# Side-chain substitutions in a minibinder against RadC

Target, the DNA repair protein RadC (possibly a single domain of it): MPKKKPKSKGIVSWPETERPREKLLHSGPESLSDGELLAVLVRIGKKGQSAEDLGRQILTQFNGISGIERAHIEELLSVSGMGIAKAAQLKAAIEIGKRIRMQDFRPRNFANAADLATYIRPKFEGKRHEIFLTILLDGQNQLLAERTIAEGIPTQATVYIRRVMEEALRVSASAFVVVHNHPSGNPTPSSGDDDTTYDLKQAADLLNLIFLDHIIIGSGNTYYSYAENDKL

Starting binder, an 80-residue minibinder: SDEEEEAEEIAEQILARLSPEARELFERLVASVEGGEIDAEGFLELKELIREQDDDEEDVEEVIQLIREFIALLIKLLAQ

A model of the two together, with the target as the first chain:
């Protein structure tokens, strides 16, 4: 009879051929499951718990990688075995991934709504609240700056308008785009979005700034562009 | 500062060219900006009044441009 394998107590309790870090080095990062990738990032679990078990726990609690992206750092800290160092490493890795995607998809024409929506979407991934930002452009529609105007707490539309104008003047922009998300995933404008768009246009005209578009980011690849719909 | 002096000089030029009624609208616009807002509808009303009171399109556009420059400088000064 062939030799019996050791009695199993579960995946963590018996030797595997490779630990996640060693598997990554020998077989490449694409060979790792999501749980194994998280295990590499958190390195060591709690006493009596492997890093792979901790990684699986995090995946389950947050409904996969996308849920982890959306989690606030305080929610990550609530997980047994997740200290400040591990939570910070996890959030930093996610942020690096967002920046890589944004660099790879930087549009040459910031006035094209579809290209801009694709480029900027990572800024809204993992966010459970509205974020309102502006993209500030020179006279050739090249990027001067990206500025977050508001995040989370509802604020009056007049505050958004003033802050967009301030940021545009600060960098001597010639043109701008504003972008925000609907956490519901539905990019259809609200009446408040229409009012904000109107007020932005009036303020831009006052200051001789070109208001190129207002884009609303929805779920998946969906978006709404005021310019594309002739509503600007 | 140099920007403060420029803003004061531009404001003097604006006020010298506005009717008393237009001065009131301009002062309300300035107050809105100092209060942390931008009364864009007030600016539209001011432009319409200036156009009604002056048939010289070049003079009208020059005054409107001075107002734009002043408001932009004021916003920059207040945002420091």
């Amino acid at each position: 009879m062939p030799k019996k394998k050791p009695k199993s107590k579960g995946i963590v309790s018996w030797p595997e051929t490779e630990r996640p870090r060693e598997k990554l080095l020998h077989s490449g990062p694409e060979s790792l499951s999501d749980g194994e990738l998280l295990a590499v990032l958190v390195r060591i679990g709690k006493k009596g718990q492997s890093a792979e078990d901790l990684g699986r726990q995090i995946l389950t609690q947050f409904n996969g990688i996308s849920g982890i992206e959306r989690a606030h750092i305080e929610e990550l800290l609530s997980v047994s075995g997740m200290g400040i160092a591990k939570a910070a490493q996890l959030k930093a890795a996610i942020e690096i991934g967002k920046r890589i995607r944004m660099q790879d998809f930087r549009p040459r024409n910031f006035a094209n709504a579809a290209d801009l929506a694709t480029y900027i979407r990572p800024k809204f991934e993992g966010k459970r609240h509205e974020i309102f930002l502006t993209i500030l452009l020179d006279g050739q529609n090249q990027l001067l700056a990206e500025r977050t105007i508001a995040e989370g707490i509802p604020t009056q539309a007049t505050v958004y308008i003033r802050r967009v104008m301030e940021e545009a003047l600060r960098v001597s922009a010639s043109a701008f785009v504003v972008v925000h998300n609907h956490p519901s995933g539905n990019p259809t404008p609200s009446s408040g979005d229409d009012d904000t768009t109107y007020d932005l246009k009036q303020a831009a005209d006052l200051l001789n700034l070109i208001f190129l578009d207002h884009i609303i980011i929805g779920s998946g690849n969906t978006y709404y562009s005021y310019a594309e719909n002739d509503k600007l | 500062s140099d920007e403060e002096e420029e803003a004061e000089e531009i404001a003097e030029q604006i006020l010298a060219r506005l009717s008393p009624e237009a001065r009131e609208l301009f002062e309300r616009l300035v107050a809105s900006v100092e209060g942390g807002e931008i009364d864009a509808e007030g600016f539209l009303e001011l432009k319409e009044l200036i156009r009604e009171q002056d048939d010289d399109e070049e003079d009208v556009e020059e005054v409107i441009q001075l107002i734009r420059e002043f408001i932009a400088l004021l916003i920059k000064l207040l945002a420091q």

The target site was mostly helical. It combined a nonpolar patch (Ile161, Met165, Leu169, Ala203, Leu206, Leu207) with polar and charged residues, among them Arg162, Glu166, Arg170, Asp199, Gln202, Asp205 and the loop residue Asn208. The starting binder met it with helices 2, 3 and 4 and the loop between helices 2 and 3.

All structures were computed, and every effect on binding was a judgment drawn from a model's assessment of the predicted interface, not a measurement. Each design was built on the best design so far and compared with it. Substitutions always refer to the binder.

## R68D

With R68D, predicted affinity fell sharply. Arg68, in binder helix 4, had packed against target Leu206 and hydrogen-bonded to the backbone of Asp205 and Leu206. The variant could not be placed reliably on the target. Aspartate is short, cannot donate those bonds and would bring negative charge toward Asp205, any of which might explain the loss.

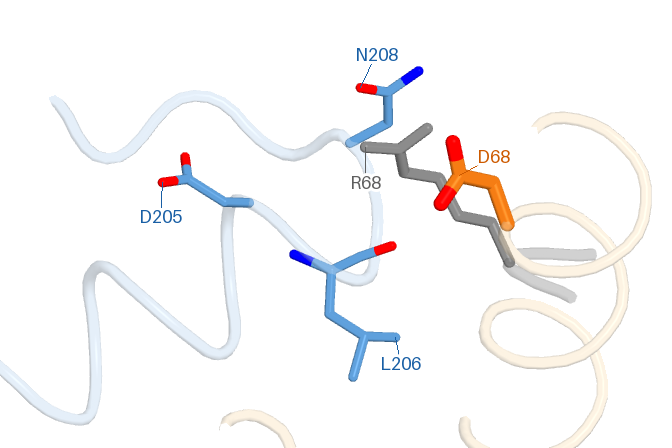
R68D laid onto the earlier design's pose near target Asp205, Leu206 and Asn208, with the old side chain gray, the new one orange and target residues blue. The close-ups each come from a single predicted structure, whose polar contacts are dashed; the text follows the consensus of the predictions, so the two can differ.

## F43Y

The F43Y design ranked worse. Tyr43, in helix 3, lay against target Leu206 just as phenylalanine had, but its hydroxyl gained no partner. Elsewhere, binder Arg68 lost its bond to the Leu206 backbone and binder Ile71 lost touch with target Leu207. A later design shed the same contacts and ranked better, so they did not explain the decline by themselves.

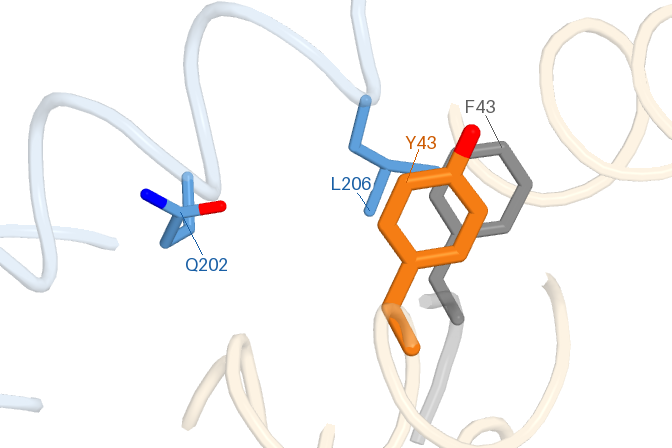
F43Y beside target Gln202 and Leu206.

## L29A+R68L

The predicted effect of L29A+R68L was strongly negative, and no dependable binding pose emerged. Leu29, in helix 2, had only grazed target Leu206. Leucine at position 68 remained capable of packing but lacked arginine's charge and hydrogen-bond donors. That was the more obvious cause, although a contribution from L29A could not be excluded.

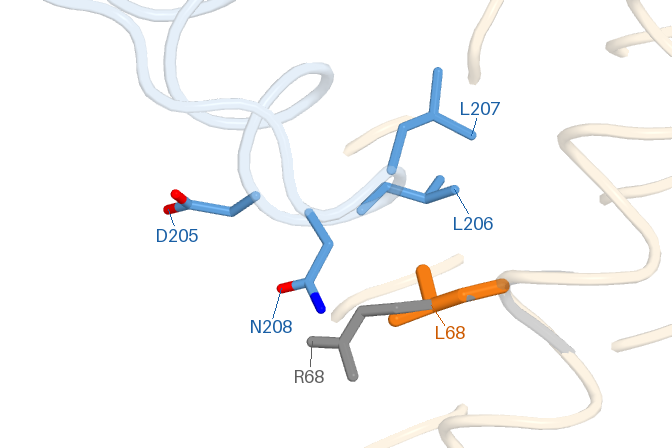
R68L on the earlier design's pose, with target Asp205, Leu206, Leu207 and Asn208.

## A40L+A72T

Predicted affinity rose with A40L+A72T, which became the best design so far. In helix 3, Ala40 had reached only target Gln202, whereas Leu40 also packed against Asp199 and Ala203. Thr72, in helix 4, kept alanine's contact with target Leu169. Binder Ala79 gained a backbone hydrogen bond to target Arg170, while the Arg68 bond to the Leu206 backbone and the Ile71 contact with Leu207 disappeared. Leucine's wider coverage was a plausible source of the gain, but neither substitution was tested alone.

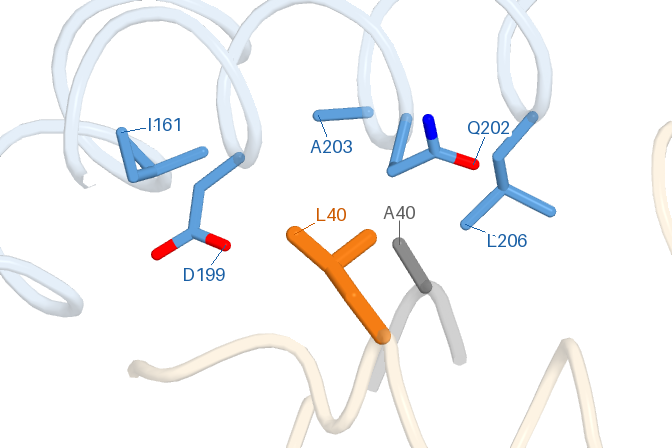
A40L among target Ile161, Asp199, Gln202, Ala203 and Leu206.

## E37W+T72D

E37W+T72D was far less likely to bind, by the model, which settled on no convincing complex. The backbone of Glu37, in the binder loop, had hydrogen-bonded to target Arg162, and Thr72 had rested on target Leu169. A bulky tryptophan might have disturbed the loop, or aspartate might have suited its nonpolar neighbor poorly.

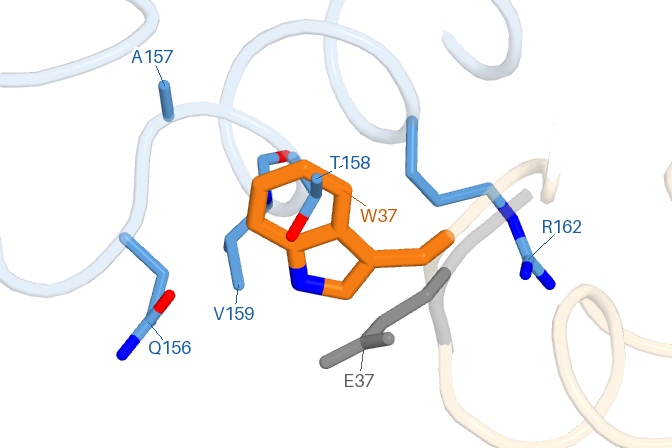
E37W on the earlier design's pose, near target Thr158, Val159 and Arg162.

## A79L

The A79L design ranked better and was carried forward. Near the end of helix 4, Ala79 had touched target Glu166 and made a backbone hydrogen bond to Arg170. Leu79 packed against both residues, without that bond. Charged side chains have nonpolar stems, and leucine probably covered these better than alanine could.

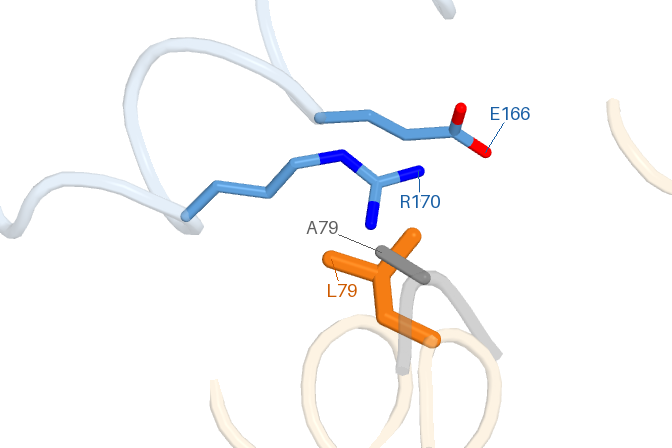
A79L beside target Glu166 and Arg170.

## L29I+L40K

Predicted affinity was much lower for L29I+L40K, and the binder's position became uncertain. Leu29 had no consistent target contact at this stage, while Leu40 lay across target Asp199, Gln202 and Ala203. Lysine could in principle have paired with Asp199, but the result suggested that nonpolar packing mattered more here. Isoleucine might also have unsettled helix 2.

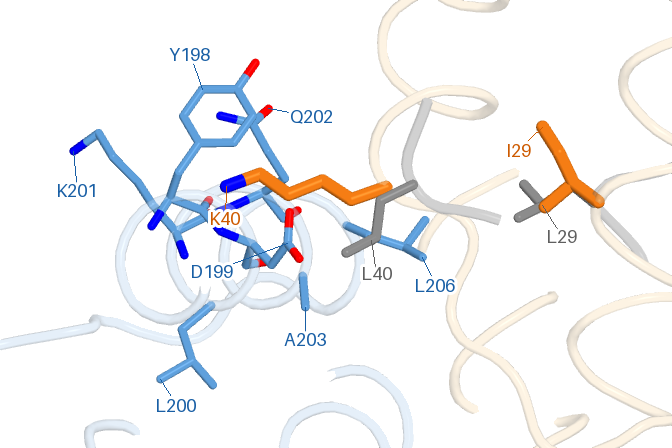
L40K and L29I on the earlier design's pose, with target Asp199, Gln202, Ala203 and Leu206.

## L40D+K76R

L40D+K76R ranked far worse. Asp40 still touched target Asp199 and Gln202 but no longer reached Ala203, and both it and binder Glu41 sat close to the like charge of Asp199. In helix 4, Arg76 exchanged lysine's packing on target Leu169 for a hydrogen bond to its backbone, and binder Arg68 gained a bond to target Asn208. Repulsion and lost packing probably outweighed these additions.

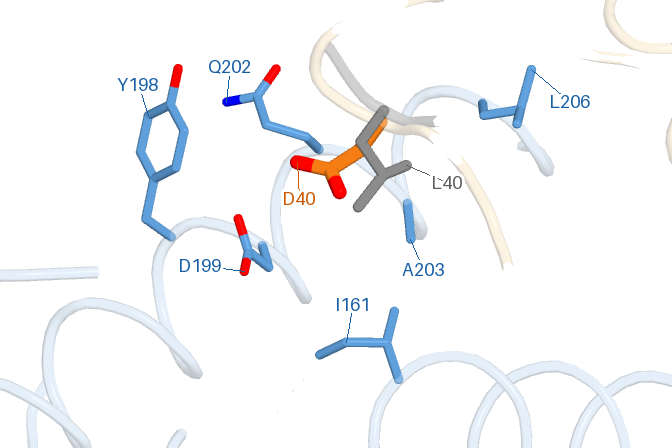
L40D among target Ile161, Asp199, Gln202 and Ala203.

## R68F

R68F had a large negative predicted effect. In the best design so far, Arg68 formed a salt bridge with target Asp205, hydrogen-bonded to its backbone and packed on Leu206. With phenylalanine, the model found no trustworthy pose. This single substitution suggested that nonpolar bulk could not replace the polar interactions.

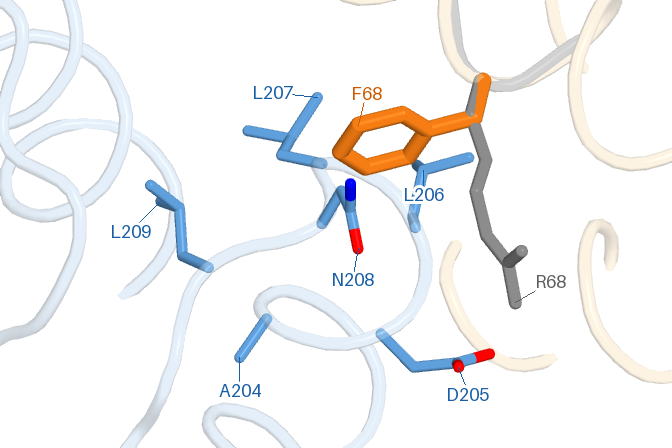
R68F on the earlier design's pose, near target Asp205, Leu206, Leu207 and Asn208.

## E37Q+L78V

Predicted affinity fell with E37Q+L78V. Gln37 retained the backbone bond to target Arg162 and added a hydrogen bond to Thr158. Val78, in helix 4, only brushed Arg162, as leucine had. The contacts did not account for the decline, though removing a negative charge near Arg162 or weakening the helix with valine might have contributed.

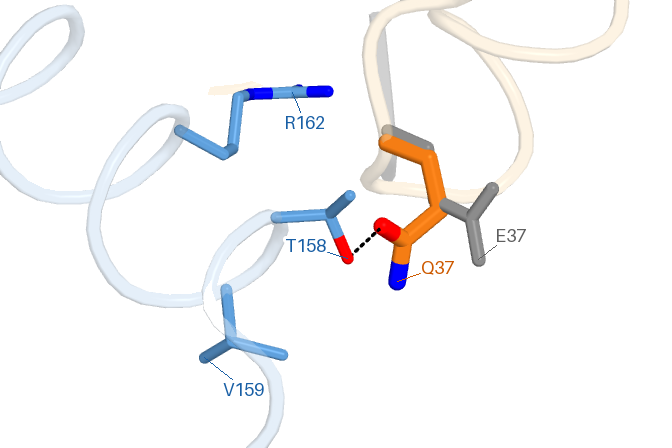
E37Q beside target Thr158, Val159 and Arg162.

## L40F+L79Y

By the model, L40F+L79Y was much less likely to bind. Phe40 kept target Gln202 and Ala203 but traded Asp199 for Ile161, while Tyr79 kept Glu166 and traded Arg170 for Arg162. Binder Glu41 gained a hydrogen bond to target Tyr198, and binder Arg68 packed on Asn208. However, target Arg162 lost its bonds to the backbone of binder Val33 and Glu37 and its packing with Ile38. One or both rings had apparently pried it away from the loop.

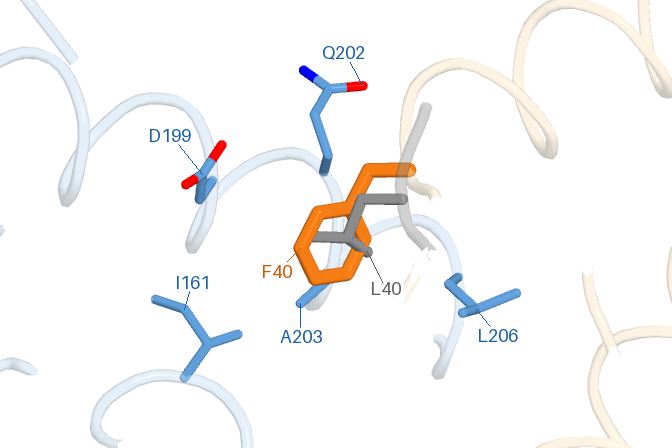
L40F among target Ile161, Asp199, Gln202, Ala203 and Leu206.

## F43W+R68K

Predicted affinity was higher with F43W+R68K, making this the best design so far. Trp43 preserved the packing on target Leu206 and added a hydrogen bond to Asp205, which phenylalanine could not form. Lys68 kept arginine's salt bridge and backbone bond with Asp205 and its contact with Leu206. It also packed against Asp205 and hydrogen-bonded to Asn208. Both residues thus combined a nonpolar surface with a donor, and their contributions could not be separated.

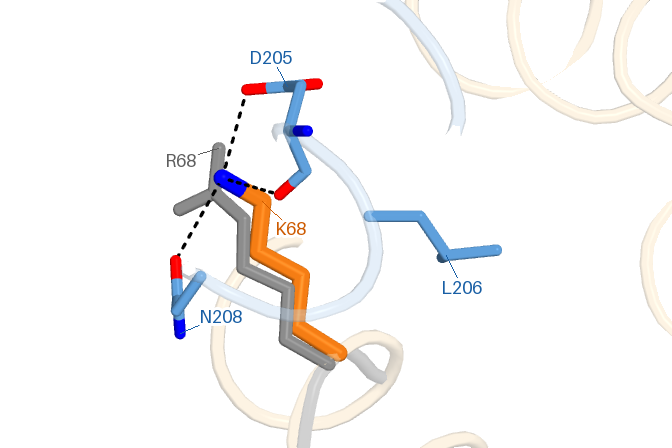
R68K beside target Asp205, Leu206 and Asn208.

## V33S+E37Q

The V33S+E37Q design ranked far worse and had no well-defined pose. Val33, in helix 2, and Glu37 had both bonded to target Arg162 through their backbones. Since Gln37 had preserved its bond earlier, serine or the combination might have loosened the structure that held these backbone groups in place.

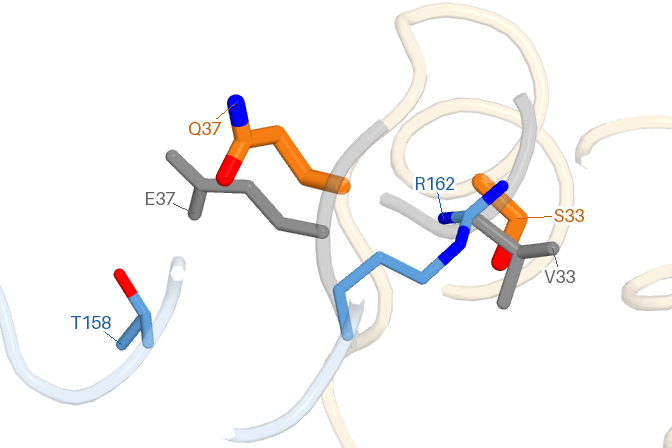
E37Q and V33S on the earlier design's pose, with target Thr158 and Arg162.

## W43K

W43K lowered predicted affinity greatly. Lys43 replaced tryptophan's hydrogen bond to target Asp205 with a salt bridge and still touched Leu206, so the contacts alone gave little warning. A thin, flexible side chain probably could not match the broad ring in covering Leu206 or supporting the binder's own helices.

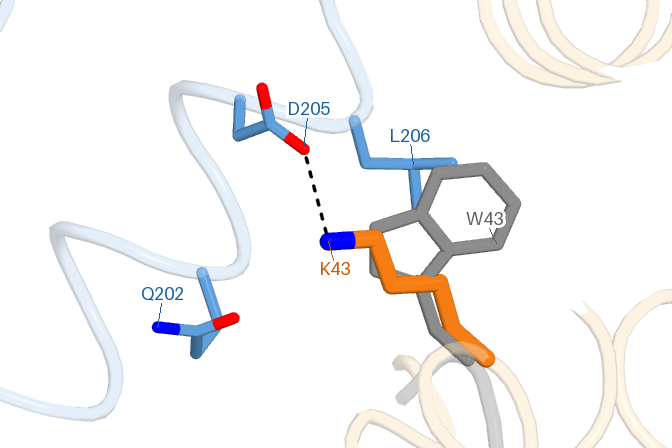
W43K beside target Gln202, Asp205 and Leu206.

## T72Y

With T72Y, predicted affinity was essentially unchanged, and threonine was kept. By this stage Thr72 only skimmed target Leu169, Leu206 and Leu207. Tyr72 packed on Leu169, and binder Lys76 gained a hydrogen bond to that residue's backbone. The position evidently had room for a ring, but the added contacts brought no clear predicted benefit.

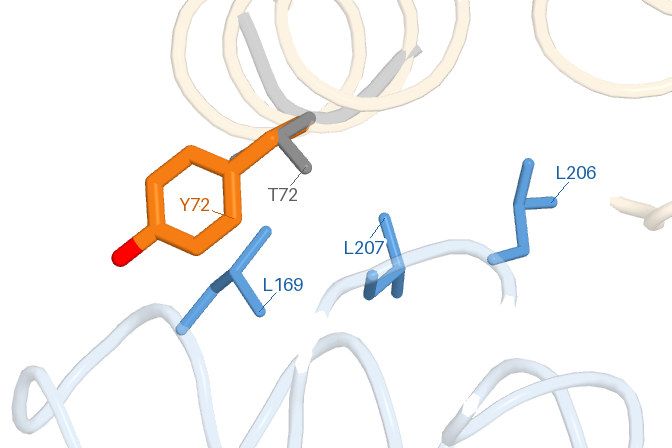
T72Y near target Leu169, Leu206 and Leu207.

## E37N+K68H

The predicted effect of E37N+K68H was severely negative, leaving no credible pose. Histidine is shorter than lysine and mostly uncharged, so it probably could not sustain the interactions with target Asp205, Leu206 and Asn208. Asparagine also removed the negative charge from the loop position bonded to target Arg162, and either change could have been responsible.

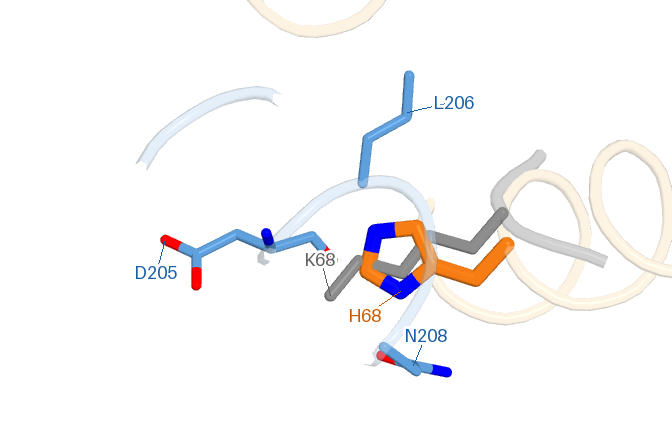
K68H on the earlier design's pose, with target Asp205, Leu206 and Asn208.

## Final design and preferences of the site

The best design overall carried A40L+F43W+R68K+A72T+A79L: SDEEEEAEEIAEQILARLSPEARELFERLVASVEGGEIDLEGWLELKELIREQDDDEEDVEEVIQLIKEFITLLIKLLLQ

It ranked far better than the starting binder, and its interface was predicted with confidence.

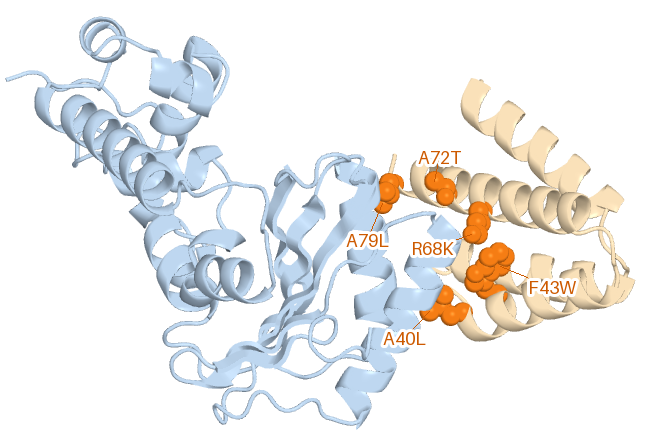
The whole final complex, with the target pale blue, the binder pale orange and side chains that differ from the start as orange spheres.

The predictions favored a long, positively charged side chain at binder position 68, facing target Asp205 and the adjacent backbone. Lysine or arginine served, whereas every design with aspartate, leucine, phenylalanine or histidine there ranked far worse. At position 43 they favored a large ring over target Leu206, with tryptophan in the best design and both tyrosine and lysine losing ground. Binder Lys47 also formed a salt bridge with Asp205 in the final complex.

Leucine was favored at position 40, against target Asp199, Gln202 and Ala203, and at position 79, against Glu166 and Arg170. Designs with a charge at 40, or with rings at both positions, fared much worse. Position 72 accepted alanine, threonine or tyrosine, though the design carrying aspartate ranked far worse. Binder Leu29, Ile38, Leu44, Ile71, Ile75 and Lys76 supplied the remaining packing.

The predictions also favored retaining binder Val33 and Glu37, whose backbones held target Arg162. Every design that altered them ranked worse, although each carried more than one substitution. Overall, the model preferred close nonpolar packing with donors directed at Asp205, and disfavored changes that displaced Arg162 or brought negative charge near Asp199 or Asp205.